Student: A tyrosine stands out on one helix of this target, the IMS import disulfide relay-system CHCH-CHCH-like Cx9C domain-containing protein from Smittium culicis. How does the starting nanobody meet it?

Target: MESILDEVSLNCANQIQDFYQCVETNQTDWKLKCSDLETALSKCSEKYSKKLLLARSKCQTFVNNYETCIKSNQSEPQVCINQLKDLYNCTNDALESDSKKQ

Starting binder: QVQLVESGGGSVQAGGSLRLSCAASGNVDYIIIMGWFRQGPGKEREGVASIIARPGNTYYTDSVKGRFTISQDNAKNTIYLQMNSLKPEDTAMYFCAGLELTWPDGGTFKVKLYWGRGTQVTVSS

Modelled complex:
Amino acid sequence: MESILDEVSLNCANQIQDFYQCVETNQTDWKLKCSDLETALSKCSEKYSKKLLLARSKCQTFVNNYETCIKSNQSEPQVCINQLKDLYNCTNDALESDSKKQ
Amino acid sequence: QVQLVESGGGSVQAGGSLRLSCAASGNVDYIIIMGWFRQGPGKEREGVASIIARPGNTYYTDSVKGRFTISQDNAKNTIYLQMNSLKPEDTAMYFCAGLELTWPDGGTFKVKLYWGRGTQVTVSS
């Protein structure tokens, strides 16, 4: 769950920034005024959330290892760097495989 | 739900410094970006600075670039705005603002907006 948010944040940062500025400036009518930005963010986040969920289903053991480590070491998350590296490697391999089939 | 509480506002002479804080409480796991907006006398609200919690991407409006620095302490769910070299035109009510995004079905996302009550910053000549 947290890593889904992280992947969207990493890959859709510009869309998040543009949407954020628009909706917080136009709080009462943002649905109308920010619709193009909402669509751009929705498409970017859908792309990464669906592909990430598929990749994570292949990498569930590494997801569990990382999340367990973080929960046990919230004050020192750097001790989980090896678990994070293993998770990113598995996820990247799964995403790369999907990209090649396109 | 999420509550945002600003602090650190006040009065200062031109050229001075202030540091604003915004503490987020409640169910903050899905807050993807937080930042500062300001509204000066007779002006429309404008974005000042924002930060995406991970990986930490920042944005600044041009008029504050080089003078203001946004930062975060994720263990405390708090963002800060260090305001240096303050000018009278920086006088405004400063609001902390946050955006929550969730993707329950992977297609359409759900949006929630959060505002603090604001903290006044006054810069005199």

Tutor: That is target Tyr20, numbering each chain sequentially rather than by an antibody scheme. It hydrogen-bonds to the backbone of binder Gly35 and Ala97, while binder Ile33, Phe37 and Leu99 pack around it. All structures and outcomes here, whether gains, losses or ties, are computed rather than measured.

Student: What does the first trial, Val111→Phe in the binder's CDR3, do?

Tutor: It is predicted to impair binding. Valine rests against target Phe19 and Trp30, whereas the phenylalanine variant has no reliable placement. The larger ring may not fit beside those aromatics.

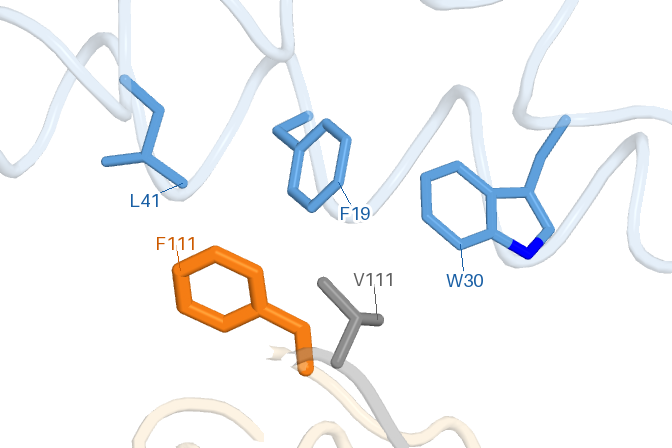
Val111→Phe overlaid on the earlier pose near target Phe19, Trp30 and Leu41, with the old side chain gray, the new orange and target residues blue. These views use one predicted model apiece and draw its polar contacts as dashes; only those that persist from model to model count as bonds in the text.

Student: And Phe109→Pro, in the same loop?

Tutor: Computed binding goes down. Phenylalanine covers target Glu38, Leu41 and Ser42. The variant's position is uncertain, but proline offers less surface and restricts the backbone, and either could matter.

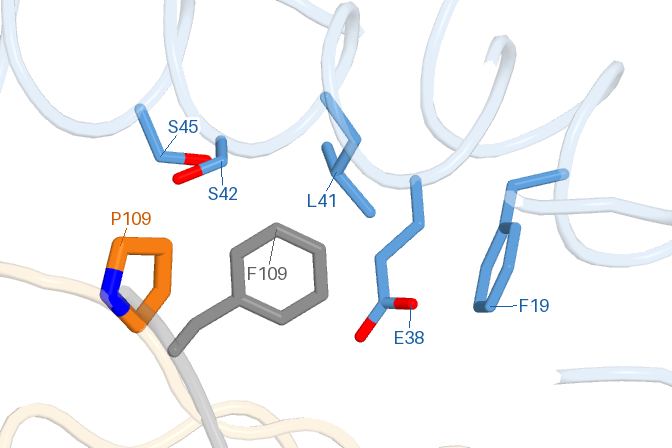
Phe109→Pro beside target Glu38, Leu41 and Ser42.

Student: What about Gly98→Phe with Thr108→Asn?

Tutor: The modelled interface deteriorates sharply, leaving no dependable pose. Binder Gly98 only grazes target Tyr20 and Glu24, and binder Thr108 has no lasting contact. A ring near Tyr20 could cause crowding, though this trial cannot separate the changes.

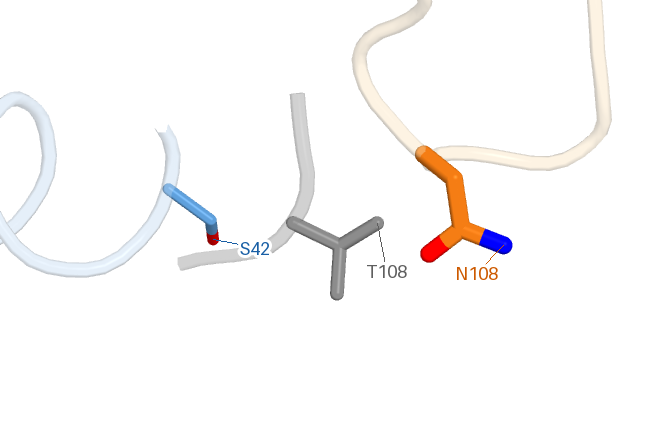
Thr108→Asn overlaid on the earlier pose near target Ser42.

Student: Suppose we combine Trp103→Thr and Phe109→Tyr?

Tutor: That is expected to hurt badly, and no convincing complex emerges. Tryptophan packs against target Leu5, Val8 and Ser45 and hydrogen-bonds to that serine. Threonine probably lacks the reach, but the hydroxyl added at binder position 109, near target Leu41, may also contribute.

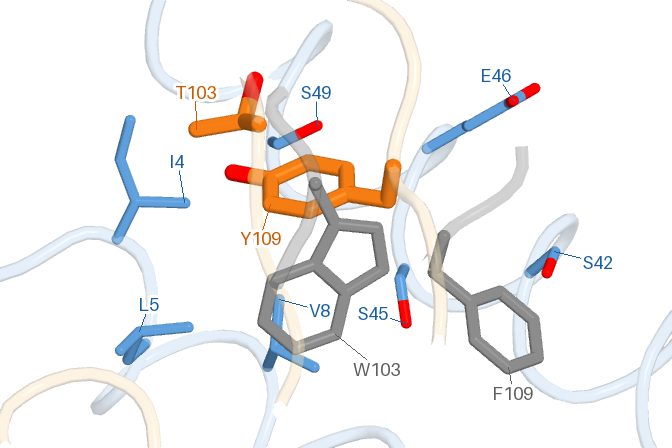
Trp103→Thr and Phe109→Tyr near target Leu5, Val8, Ser42 and Ser45.

Student: How does Tyr59→Lys in CDR2 fare?

Tutor: It is predicted to improve binding and becomes the running best. Tyrosine lies against target Gln17 and Gln21. Lysine keeps the Gln17 contact and forms a salt bridge with target Asp18, while binder Ile52 also reaches Gln17. A flexible, positive side chain seems well matched to this polar, acidic patch.

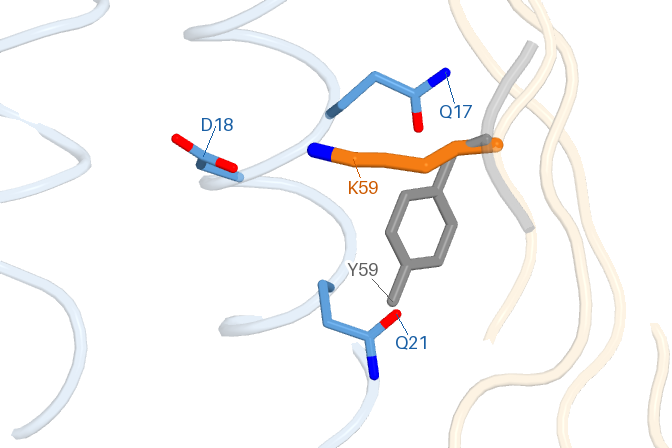
Tyr59→Lys with target Gln17, Asp18 and Gln21.

Student: With Lys59 in place, what does Arg54→Asn do?

Tutor: It is inferior by the score. This CDR2 arginine forms a salt bridge with target Asp6. Short, neutral asparagine cannot replace that charge pairing, which may be why the variant lacks a trustworthy pose.

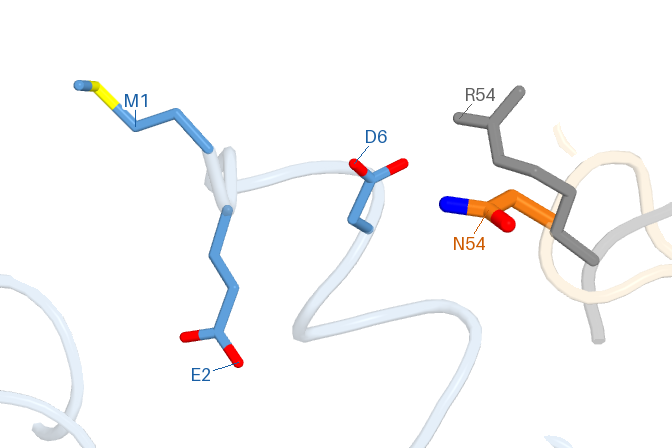
Arg54→Asn near target Met1, Glu2 and Asp6.

Student: What happens with Gly106→Leu plus Tyr114→Gly?

Tutor: Computed binding falls steeply, and the docking is unresolved. The backbone of binder Gly106 hydrogen-bonds to target Ser49, while binder Tyr114 just brushes target Glu24. Removing one glycine and introducing another could reshape CDR3, but neither change can be singled out.

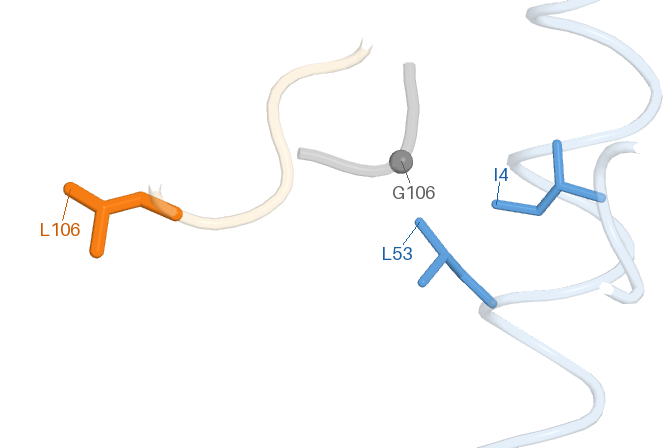
Gly106→Leu overlaid on the earlier pose near target Ile4 and Leu53.

Student: And Tyr30→Phe with Ile32→Val, in CDR1?

Tutor: The pair is far inferior by the score, with no settled pose. Binder Tyr30 hardly meets target Leu5, but binder Ile32 packs against both Leu5 and Ile16. Shortening it might loosen that hydrophobic contact, although the lost tyrosine hydroxyl could matter too.

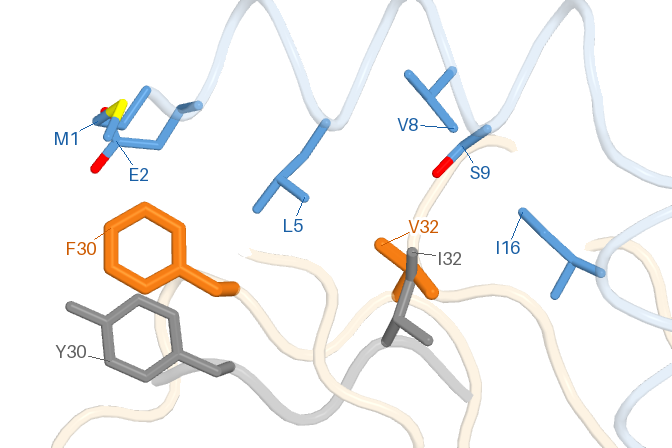
Tyr30→Phe and Ile32→Val near target Leu5, Ser9 and Ile16.

Student: What do Ile52→Glu and Asp105→Glu do together?

Tutor: They are predicted to impair binding severely, and the binder cannot be placed reliably. Its Ile52 sits on target Ala13, Ile16 and Gln17, while its Asp105 has no stable partner. Burying a charge on that largely nonpolar patch is a plausible cost, though it is not tested alone.

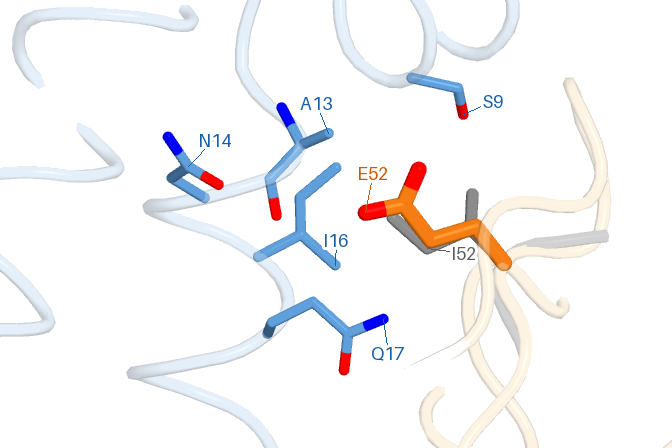
Ile52→Glu overlaid on the earlier pose near target Ala13, Ile16 and Gln17.

Student: What about Gly107→Val in CDR3?

Tutor: The modelled interface improves, so Val107 joins Lys59 in the running best. Glycine only skims target Glu46 and Ser49, whereas valine packs against target Arg56. Meanwhile, binder Trp103 loses its packing and hydrogen bond with target Ser45. The added nonpolar surface may help, but the contacts seem to rearrange, so the cause is uncertain.

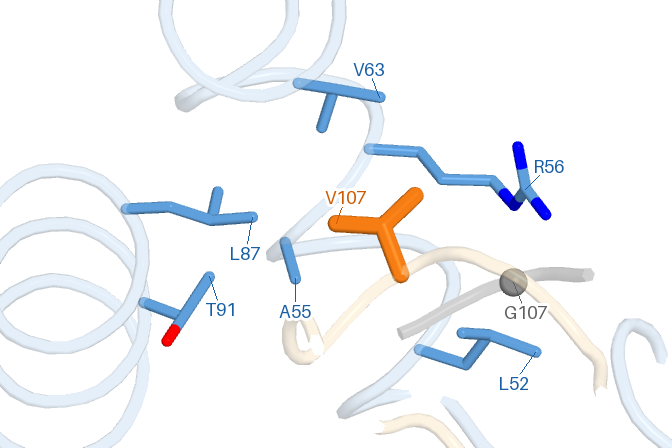
Gly107→Val near target Leu52, Ala55 and Arg56, with the old binder overlaid on the new pose.

Student: How does Gly98→Ser compare with that design?

Tutor: It is expected to hurt. Glycine lightly touches target Tyr20 and Glu24, and serine only Tyr20. Despite gains elsewhere, binder Phe37 comes off target Tyr20 and Gln21, and binder Ala97 off Glu24. Even a small side chain may disturb the seating here, consistent with the earlier trial containing phenylalanine at this position.

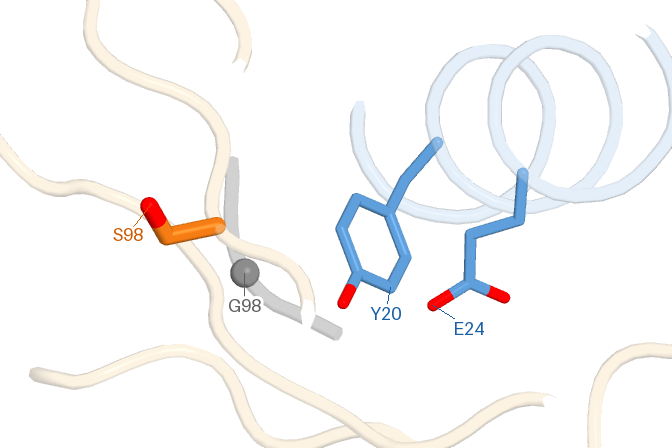
Gly98→Ser beside target Tyr20 and Glu24.

Student: And Gly35→Tyr, in CDR1?

Tutor: Computed binding drops heavily, with no credible pose. Binder Gly35 hydrogen-bonds through its backbone to target Tyr20. Having no side chain probably lets that ring approach, and a binder tyrosine would compete for the space.

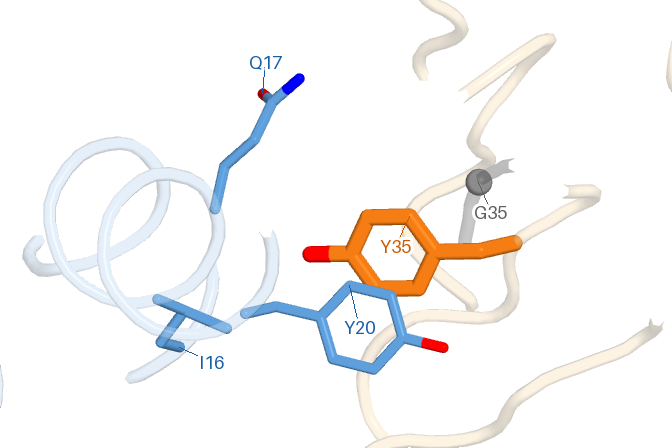
Gly35→Tyr near target Ile16, Gln17 and Tyr20.

Student: What if Gly35→Tyr comes with Asp105→Ser?

Tutor: That is also far inferior by the score, and again the placement is unclear. Binder Asp105 has only faint contact with target Val63 and Leu87 in the running best. Since Gly35→Tyr alone brings a large predicted loss, we learn only that serine does not rescue it.

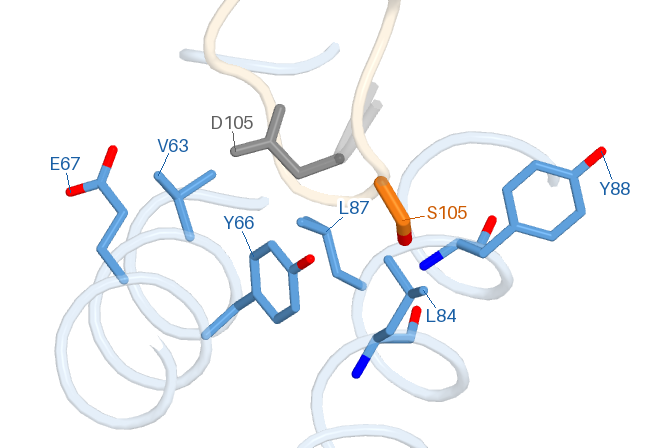
Asp105→Ser overlaid on the earlier pose near target Val63 and Leu87.

Student: What about Asn57→Lys in CDR2 with Leu113→Pro in CDR3?

Tutor: Together they are expected to help, and both enter the running best. Asparagine scarcely reaches target Ala13 and Gln17, but the longer lysine hydrogen-bonds to target Asn14. Leucine packs on target Val23, while proline's compact ring touches both Val23 and Trp30. Binder Trp103 regains its hydrogen bond to target Ser45, and binder Val107 now packs against target Lys50, its backbone bonding to Ser49. Either change, or both, could be responsible.

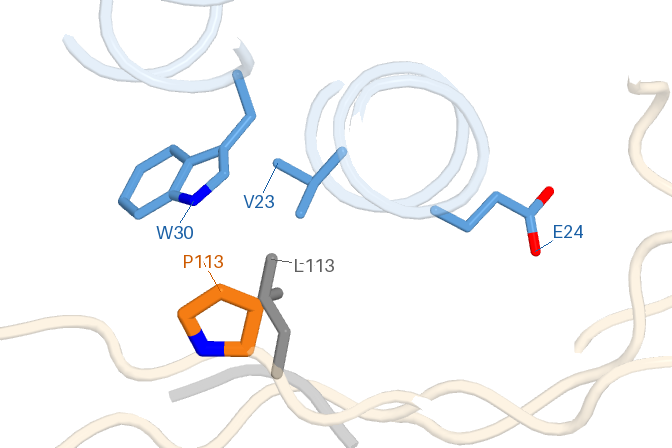
Leu113→Pro with target Val23, Glu24 and Trp30.

Student: From there, how do Trp103→Phe and Val111→Phe fare?

Tutor: The modelled interface deteriorates greatly. Tryptophan packs on target Ile4, Leu5 and Val8 and bonds to Ser45, whereas its smaller replacement, lacking a hydrogen-bond donor, keeps no consistent contact. Binder Phe111 retains target Phe19 but trades Trp30 for Leu41. Binder Lys57 and Lys59 also lose their links to target Asn14 and Asp18. Val111→Phe is unfavorable alone in the first trial, so the tryptophan's share is unclear.

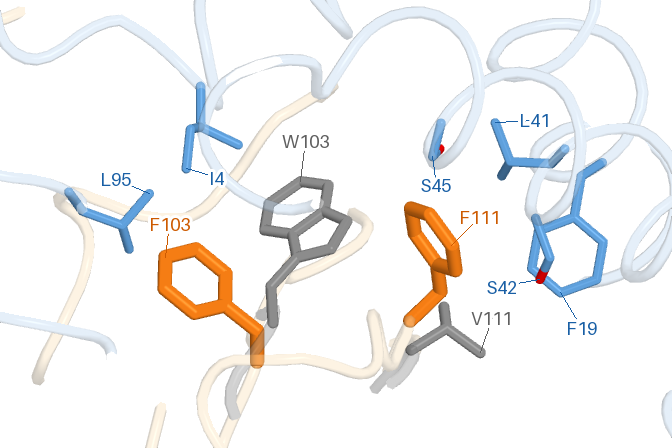
Trp103→Phe and Val111→Phe near target Ile4, Phe19, Leu41 and Ser45, with the old binder overlaid on the new pose.

Student: And Ile32→Gln with Ser50→Ala?

Tutor: Computed binding goes down a long way. Isoleucine spans target Leu5, Ser9 and Ile16, but polar glutamine merely grazes Ser9. Alanine in CDR2 packs against target Tyr20 just as serine does. That suggests the lost hydrophobic packing matters more, without proving it, and binder Val107 also loses its hold on target Ser49 and Lys50.

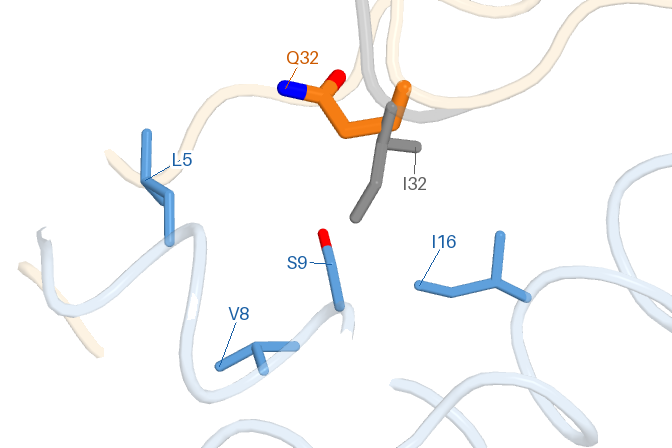
Ile32→Gln beside target Leu5, Val8, Ser9 and Ile16.

Student: What does Val111→Leu do on its own?

Tutor: It is predicted to impair binding greatly. Like phenylalanine, leucine keeps target Phe19 but exchanges Trp30 for Leu41, and the bonds from binder Lys57 and Lys59 to target Asn14 and Asp18 disappear. Both replacements are larger than valine, so extra bulk here probably shifts the binder enough to break distant contacts.

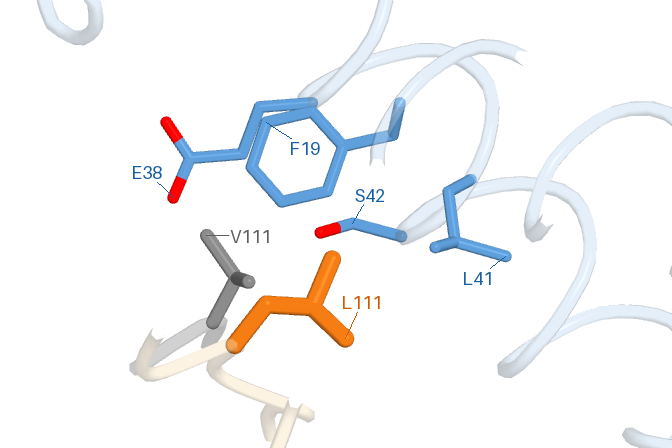
Val111→Leu near target Phe19 and Leu41, with the old binder overlaid on the new pose.

Student: And Val107→Glu?

Tutor: It is inferior by the score. Valine packs against target Lys50 and bonds through its backbone to Ser49. Glutamate might seem a natural partner for that lysine, yet it makes no persistent contact. Nearby target Glu46 may repel it, or valine's compact shape may simply suit the loop better.

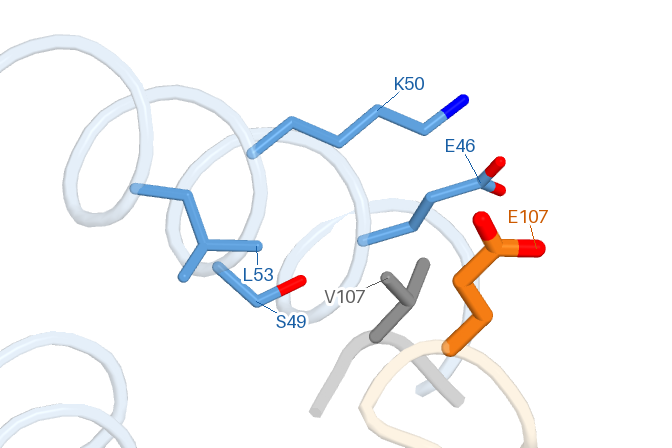
Val107→Glu near target Glu46, Ser49, Lys50 and Leu53.

Student: Which design is best overall?

Tutor: The one carrying Asn57→Lys, Tyr59→Lys, Gly107→Val and Leu113→Pro. It is far superior to the start by the score, although its predicted interface is only moderately confident.

Final binder: QVQLVESGGGSVQAGGSLRLSCAASGNVDYIIIMGWFRQGPGKEREGVASIIARPGKTKYTDSVKGRFTISQDNAKNTIYLQMNSLKPEDTAMYFCAGLELTWPDGVTFKVKPYWGRGTQVTVSS

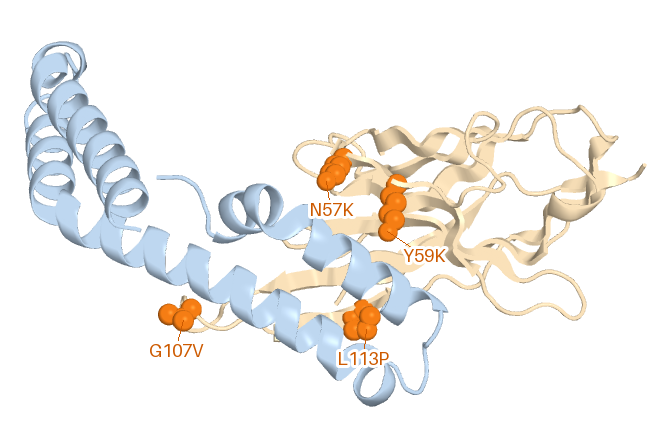
The whole final complex, with the target pale blue, the binder pale orange and side chains that differ from the start as orange spheres.

Student: So what does this target want from a binder?

Tutor: The predictions favor room around target Tyr20, with glycine at binder positions 35 and 98. They favor hydrophobic cover on the helices: binder Ile32 and Ile52 around target Ile16, binder Trp103 on target Ile4, Leu5 and Val8, and binder Phe109 on target Leu41. Compact side chains suit binder position 111, against target Phe19 and Trp30, and position 107, near target Lys50.

At the edges, they favor positive charge, with binder Arg54 facing target Asp6 and binder Lys59 facing target Asp18. Binder Lys57 and Pro113 are supported only as a pair. The changes to avoid are added bulk at binder positions 35, 98 and 111, proline at 109, glutamate at 107 and loss of the charge at 54. Less certainly, since the evidence comes from paired changes, avoid shrinking binder Trp103 or making positions 32 and 52 polar.